The target is Protein NifT from Azotobacter vinelandii.

Target sequence: MPSVMIRRNDEGQLTFYIAKKDQEEIVVSLEHDSPELWGGEVTLGDGSTYFIEPIPQPKLPITVRAKRAGEA

Starting minibinder: HEEEEDEEEAEEQVMLIAEMLADIIVKRIERLLGIRLSSRARRRLKKIIRRILRRILRRTLLPIIKRILAARRHQ

This is the structural model for those sequences.
Amino acid sequence: MPSVMIRRNDEGQLTFYIAKKDQEEIVVSLEHDSPELWGGEVTLGDGSTYFIEPIPQPKLPITVRAKRAGEA
Amino acid sequence: HEEEEDEEEAEEQVMLIAEMLADIIVKRIERLLGIRLSSRARRRLKKIIRRILRRILRRTLLPIIKRILAARRHQ
């Protein structure tokens, strides 16, 4: 599972940097986006999807493990 | 193999450090030169800087990070 860094850019958008791919994308949708539960399925601007373990909403930036959708 | 996983994790840490530093450096360049790059130009400059930093950090920090990860595993 790749390590990813999630930040908020100057335009207020969530960004998703995938270390192993040297690739930064904009988060288009996030399954859970509340103070009590944040994360789950993440859809990126290039159409790819990842899963991050849902947690109470963190302060950004954070680094977490992510699973690409369809990978076991 | 645990050693192979530590190698992959260490390489990921190098990339994360390089990205974080590249972002800081781009912001510093804009501030020092009194310019504001377009979003596209900013991303391009950051990518160039990140790739340079990746090469340097792989050569210098990767062995150290691997030792730290191995030590953490055996606590």

Every structure here was computed, and every binding outcome is a prediction drawn from a modelled interface, not a measurement.

## Variant 1: E19H

So here's the deal with the E19H variant: it was predicted to bind about as well as the starting design. On binder helix 1, E19 had rested against the target's M5, R7 and Y17, forming a salt bridge with R7 but sitting near the like-charged E24. Histidine kept that packing and hydrogen-bonded to both R7 and E24, while binder K46 lost its salt bridge to E24. The gains and losses may have cancelled, and the substitution was not kept.

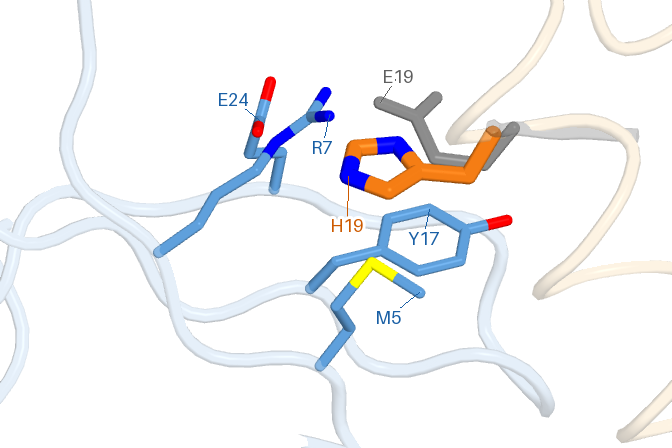
E19H beside target M5, R7, Y17 and E24, with the old side chain gray, the new one orange and the target's residues blue. These views use one predicted model apiece and draw its polar contacts as dashes; the text goes by what most predictions agree on, which may be fewer bonds.

## Variant 2: D23I

Summary for D23I: a predicted improvement on the starting design. The aspartate on helix 1 had only grazed target R7, whereas isoleucine packed against it. Binder M20 also settled onto target M5 and P61, although binder E19 stopped packing against R7. Arginine has a hydrocarbon stem beneath its charged tip, which may be why a nonpolar neighbour suited it. This became the best design so far.

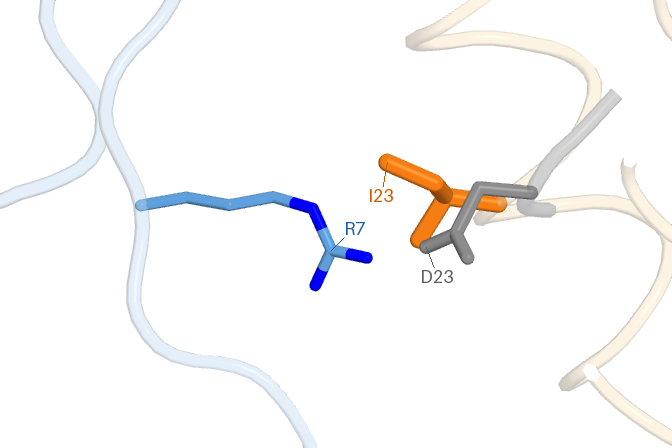
D23I next to target R7.

## Variant 3: M15V and R42K

The sequence containing M15V and R42K was predicted to bind more loosely than the best design so far. On helix 1, M15 had lain against target A19 and D22; the shorter valine touched A19 and Y17 instead. On helix 2, R42 had formed salt bridges with target D10 and E11, and lysine held only D10. Either loss could have mattered, and neither substitution was kept.

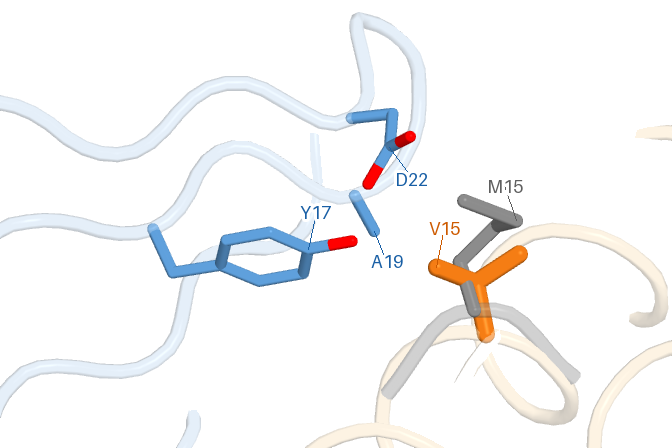
M15V with target Y17, A19 and D22.

## Variant 4: M15W

Here's the deal with M15W: predicted binding stayed about the same. Tryptophan retained methionine's contacts with target A19 and D22 and added packing and a hydrogen bond to Y17. Nearby, though, binder E12 lost its hydrogen bond to the backbone of target S3. The site seemed to have room for a large ring without rewarding it, so M15 stayed.

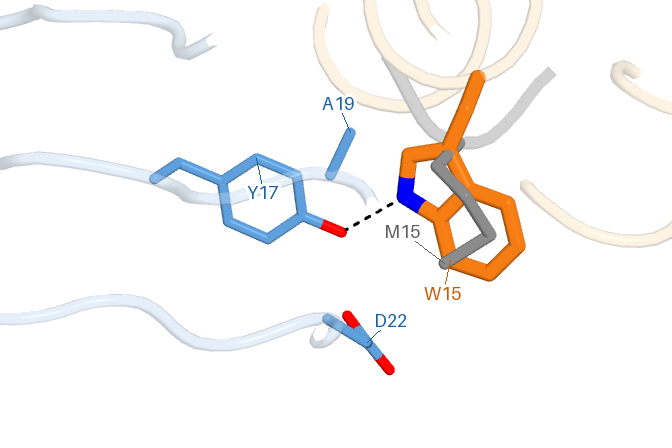
M15W with target Y17, A19 and D22.

## Variant 5: L21I and K46R

Summary for L21I with K46R: a computed improvement. Binder position 21, on helix 1, made no lasting target contact with either side chain. On helix 2, R46 did what lysine had done, pairing with target E24 while lying near the positive R7.

The differences appeared next door, where binder R43 gained a salt bridge and a backbone hydrogen bond to target E24, and binder R50 hydrogen-bonded to target Y17. The benefit may have been indirect, and it could not be assigned to one substitution. Both were carried forward alongside D23I.

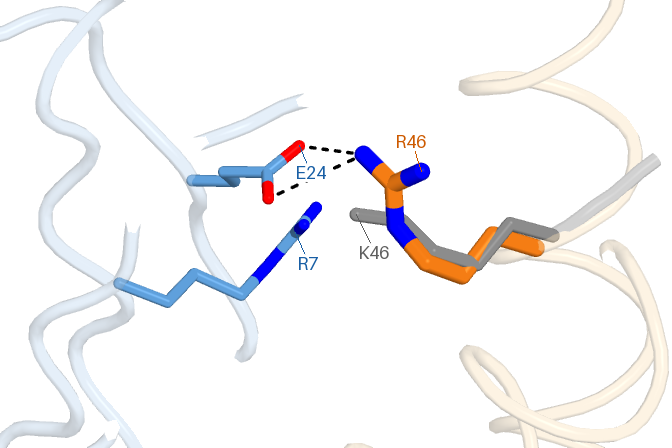
K46R with target R7 and E24.

## Variant 6: E19F

The sequence containing E19F was predicted to bind far more tightly. In the best design so far, the glutamate had packed against target M5 and Y17, with its negative charge close to that of E24. Phenylalanine spread across M5, R7, Y17 and E24. Helix 2 contacts shifted too: binder R50 replaced R43 in a salt bridge to target E24, and binder K47 hydrogen-bonded to the backbone of target D22.

A broad, uncharged ring plausibly suited this patch of mixed charges and nonpolar surfaces. Still, histidine had reached the same residues in an earlier background without a gain, so coverage alone was not the explanation. E19F was kept.

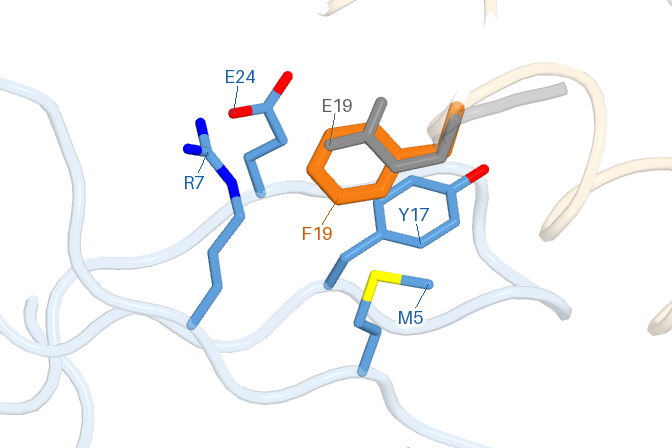
E19F among target M5, R7, Y17 and E24.

## Variant 7: F19H and I23D

So here's the deal with the F19H and I23D variant: its modelled binding was worse than that of the best design so far. H19 touched the same target residues as phenylalanine and added a hydrogen bond to target R7, while D23 formed a salt bridge with that arginine. Elsewhere, binder R42 lost its pairing with target D10.

Polar groups must shed water to pair up, so the new bonds may not have repaid the loss of nonpolar surface. That would fit the earlier advantage of isoleucine over aspartate at position 23. The pair was discarded.

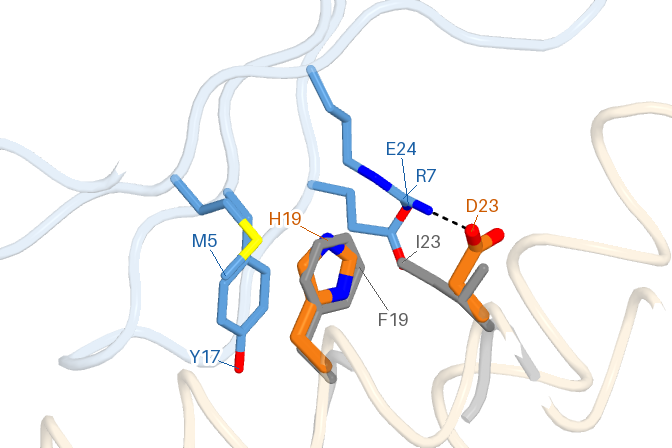
F19H and I23D with target M5, R7, Y17 and E24.

## Variant 8: E12W and R50Y

Summary for E12W with R50Y: a large predicted setback. On helix 1, E12 had hydrogen-bonded to the side chain and backbone of target S3, packed against A19 and K20, and paired with R65. On helix 2, R50 had leaned on target Y17 and bridged to D22 and E24.

The variant could not be placed on the target with confidence, so its new contacts were unknown. Removing two well-matched charges at once was a plausible cause, and both original residues stayed.

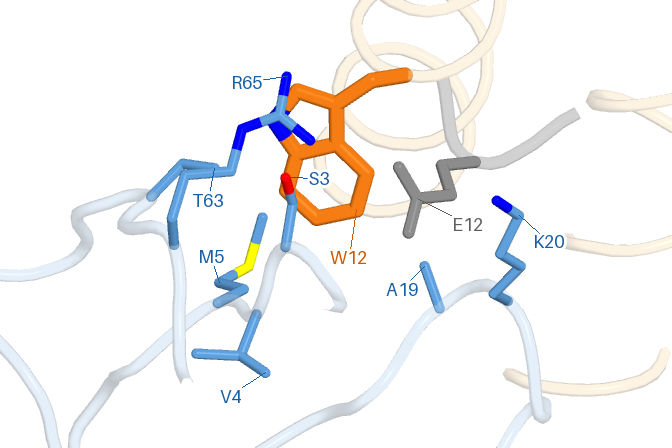
E12W in the region of target S3, A19, K20 and R65.

## Variant 9: F19S and I23T

The sequence containing F19S and I23T bound far more loosely in the prediction. Of phenylalanine's partners on the target, serine retained only Y17, and threonine hardly reached target R7, where isoleucine had packed. These small polar side chains probably left the surface around M5 and R7 poorly covered, though their separate costs were unknown. Neither was carried forward.

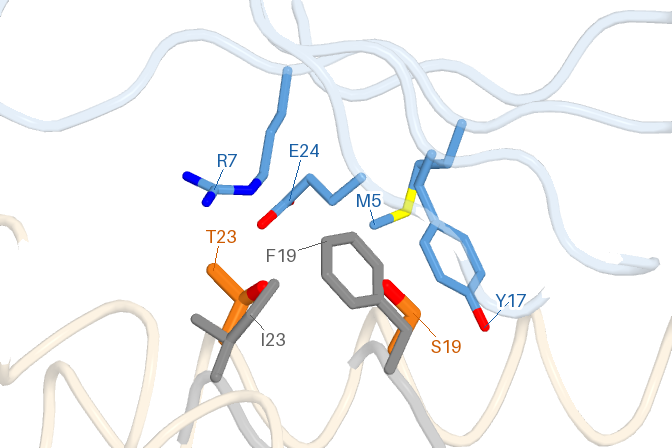
F19S and I23T with target M5, R7, Y17 and E24.

## Variant 10: E12W

Here's the deal with E12W on its own: it was predicted to bind worse. Tryptophan lay across target M1, P2, S3, A19 and K20, but gave up the hydrogen bonds to S3 and the salt bridge to R65. Wider contact apparently could not replace those polar interactions, so E12 stayed. The drop was smaller than with R50Y included, suggesting that replacing binder R50 had carried its own cost.

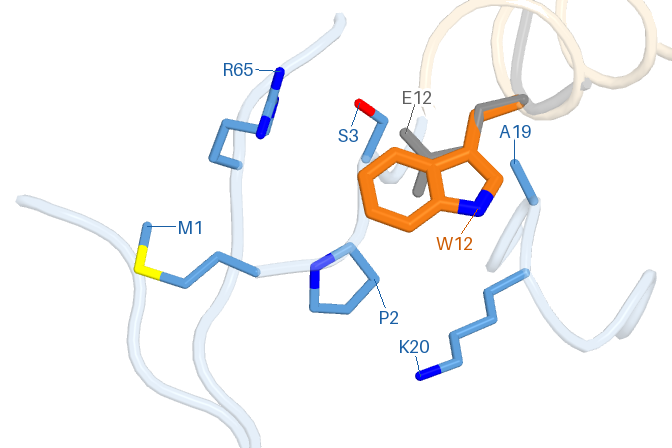
E12W with target M1, P2, S3, A19, K20 and R65.

## Variant 11: K47Y and R50N

Summary for K47Y with R50N: a large setback in computed binding. On helix 2, K47 had hydrogen-bonded to the backbone of target D22, while tyrosine found no stable partner. The short, neutral N50 only brushed D22, losing arginine's salt bridges to target D22 and E24 and its packing on Y17. Binder E12 also lost its link to target R65. The acidic patch seemed to favor long, positive side chains, and both substitutions were dropped.

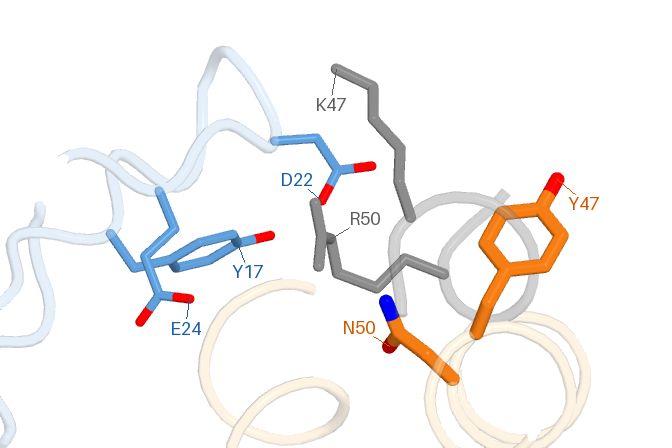
K47Y and R50N with target Y17, D22 and E24.

## Variant 12: M15W and R46Q

The sequence containing M15W and R46Q was predicted to bind about as tightly as the best design so far. W15 covered target A19 and D22, as methionine had. Q46 lost the salt bridge to target E24 but also removed a positive charge from beside target R7, which may have been an even trade. Neither substitution was adopted.

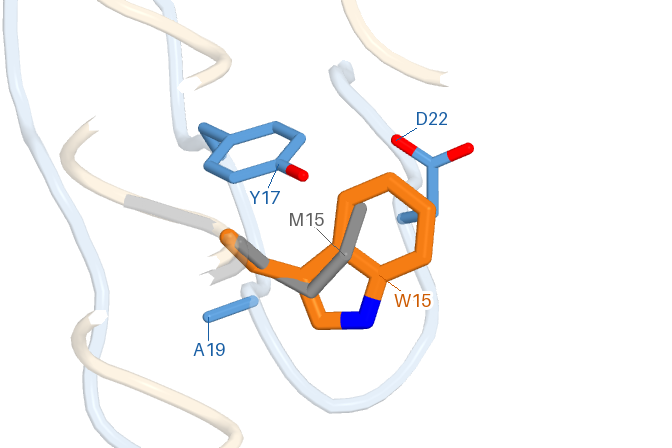
M15W beside target Y17, A19 and D22.

## Variant 13: L16W

So here's the deal with the L16W variant: it was predicted to bind far worse. On helix 1, leucine had nestled among target M5, Y17, A19 and T63. Tryptophan touched all of these plus S3 and V4, yet binder E9 lost its salt bridge to target R65, and binder E12 lost its hydrogen bond to the S3 backbone. The bulky ring may have pushed the helix out of its preferred position. L16 was retained.

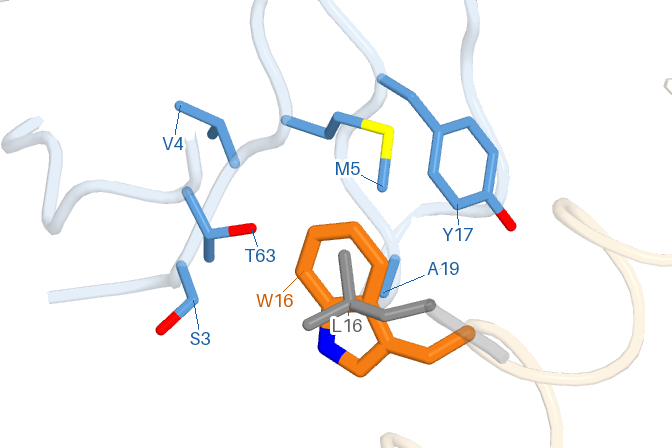
L16W among target S3, V4, M5, Y17, A19 and T63.

## Variant 14: F19H and M20S

Summary for F19H with M20S: a slight predicted improvement. H19 kept phenylalanine's packing against target M5, Y17 and E24, but not R7. Beside it on helix 1, serine scarcely met target M5, where methionine had packed. Binder R50 gained packing against target E24, but the contacts did not really explain the result. Both substitutions were kept, with neither credited alone.

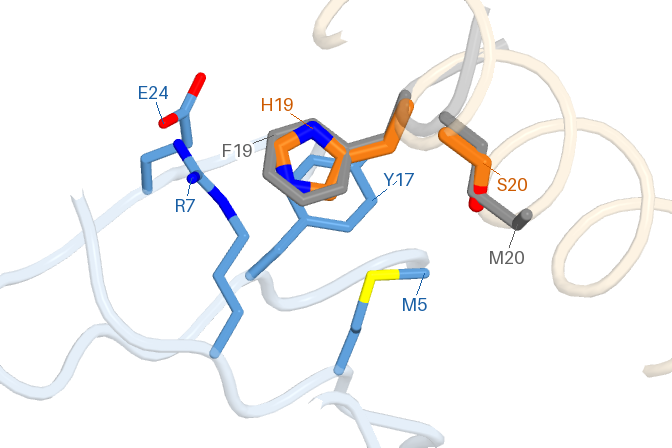
F19H and M20S with target M5, R7, Y17 and E24.

## The best design and what the predictions favor

Variant 14 was the best overall, carrying E19H, M20S, L21I, D23I and K46R relative to the start. It was predicted to bind far better than the starting design, with a confidently modelled interface.

Final sequence: HEEEEDEEEAEEQVMLIAHSIAIIIVKRIERLLGIRLSSRARRRLRKIIRRILRRILRRTLLPIIKRILAARRHQ

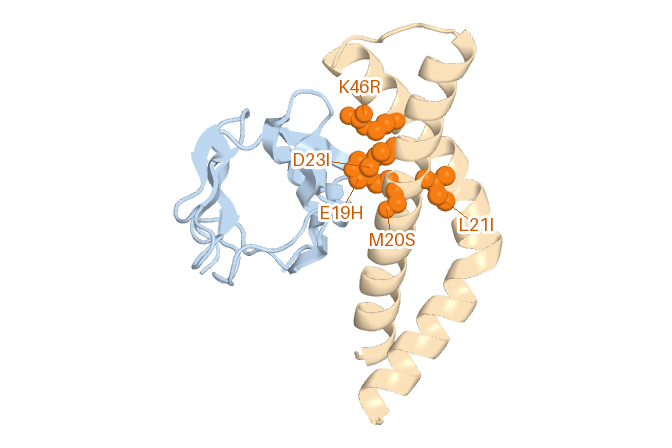
The whole final complex, with the target pale blue, the binder pale orange and the side chains that differ from the start as orange spheres.

On binder helix 1, the predictions favor glutamate at position 12 to engage target S3 and R65, and a leucine-sized side chain at 16 against target Y17, A19 and T63. They favor a ring at 19 over target M5 and Y17, either phenylalanine or histidine together with serine at 20, and nonpolar isoleucine at 23 against target R7. Position 15 accepts methionine or tryptophan.

On helix 2, they favor long, positive side chains: R42 facing target D10 and E11, and K47 and R50 facing the patch formed by target D22 and E24. That evidence comes from paired substitutions, and the charge at binder position 46 appears more dispensable.

The predictions argue against tryptophan at 12 or 16, small polar residues at 19 and 23 together, and removing the positive charges at 47 and 50 together.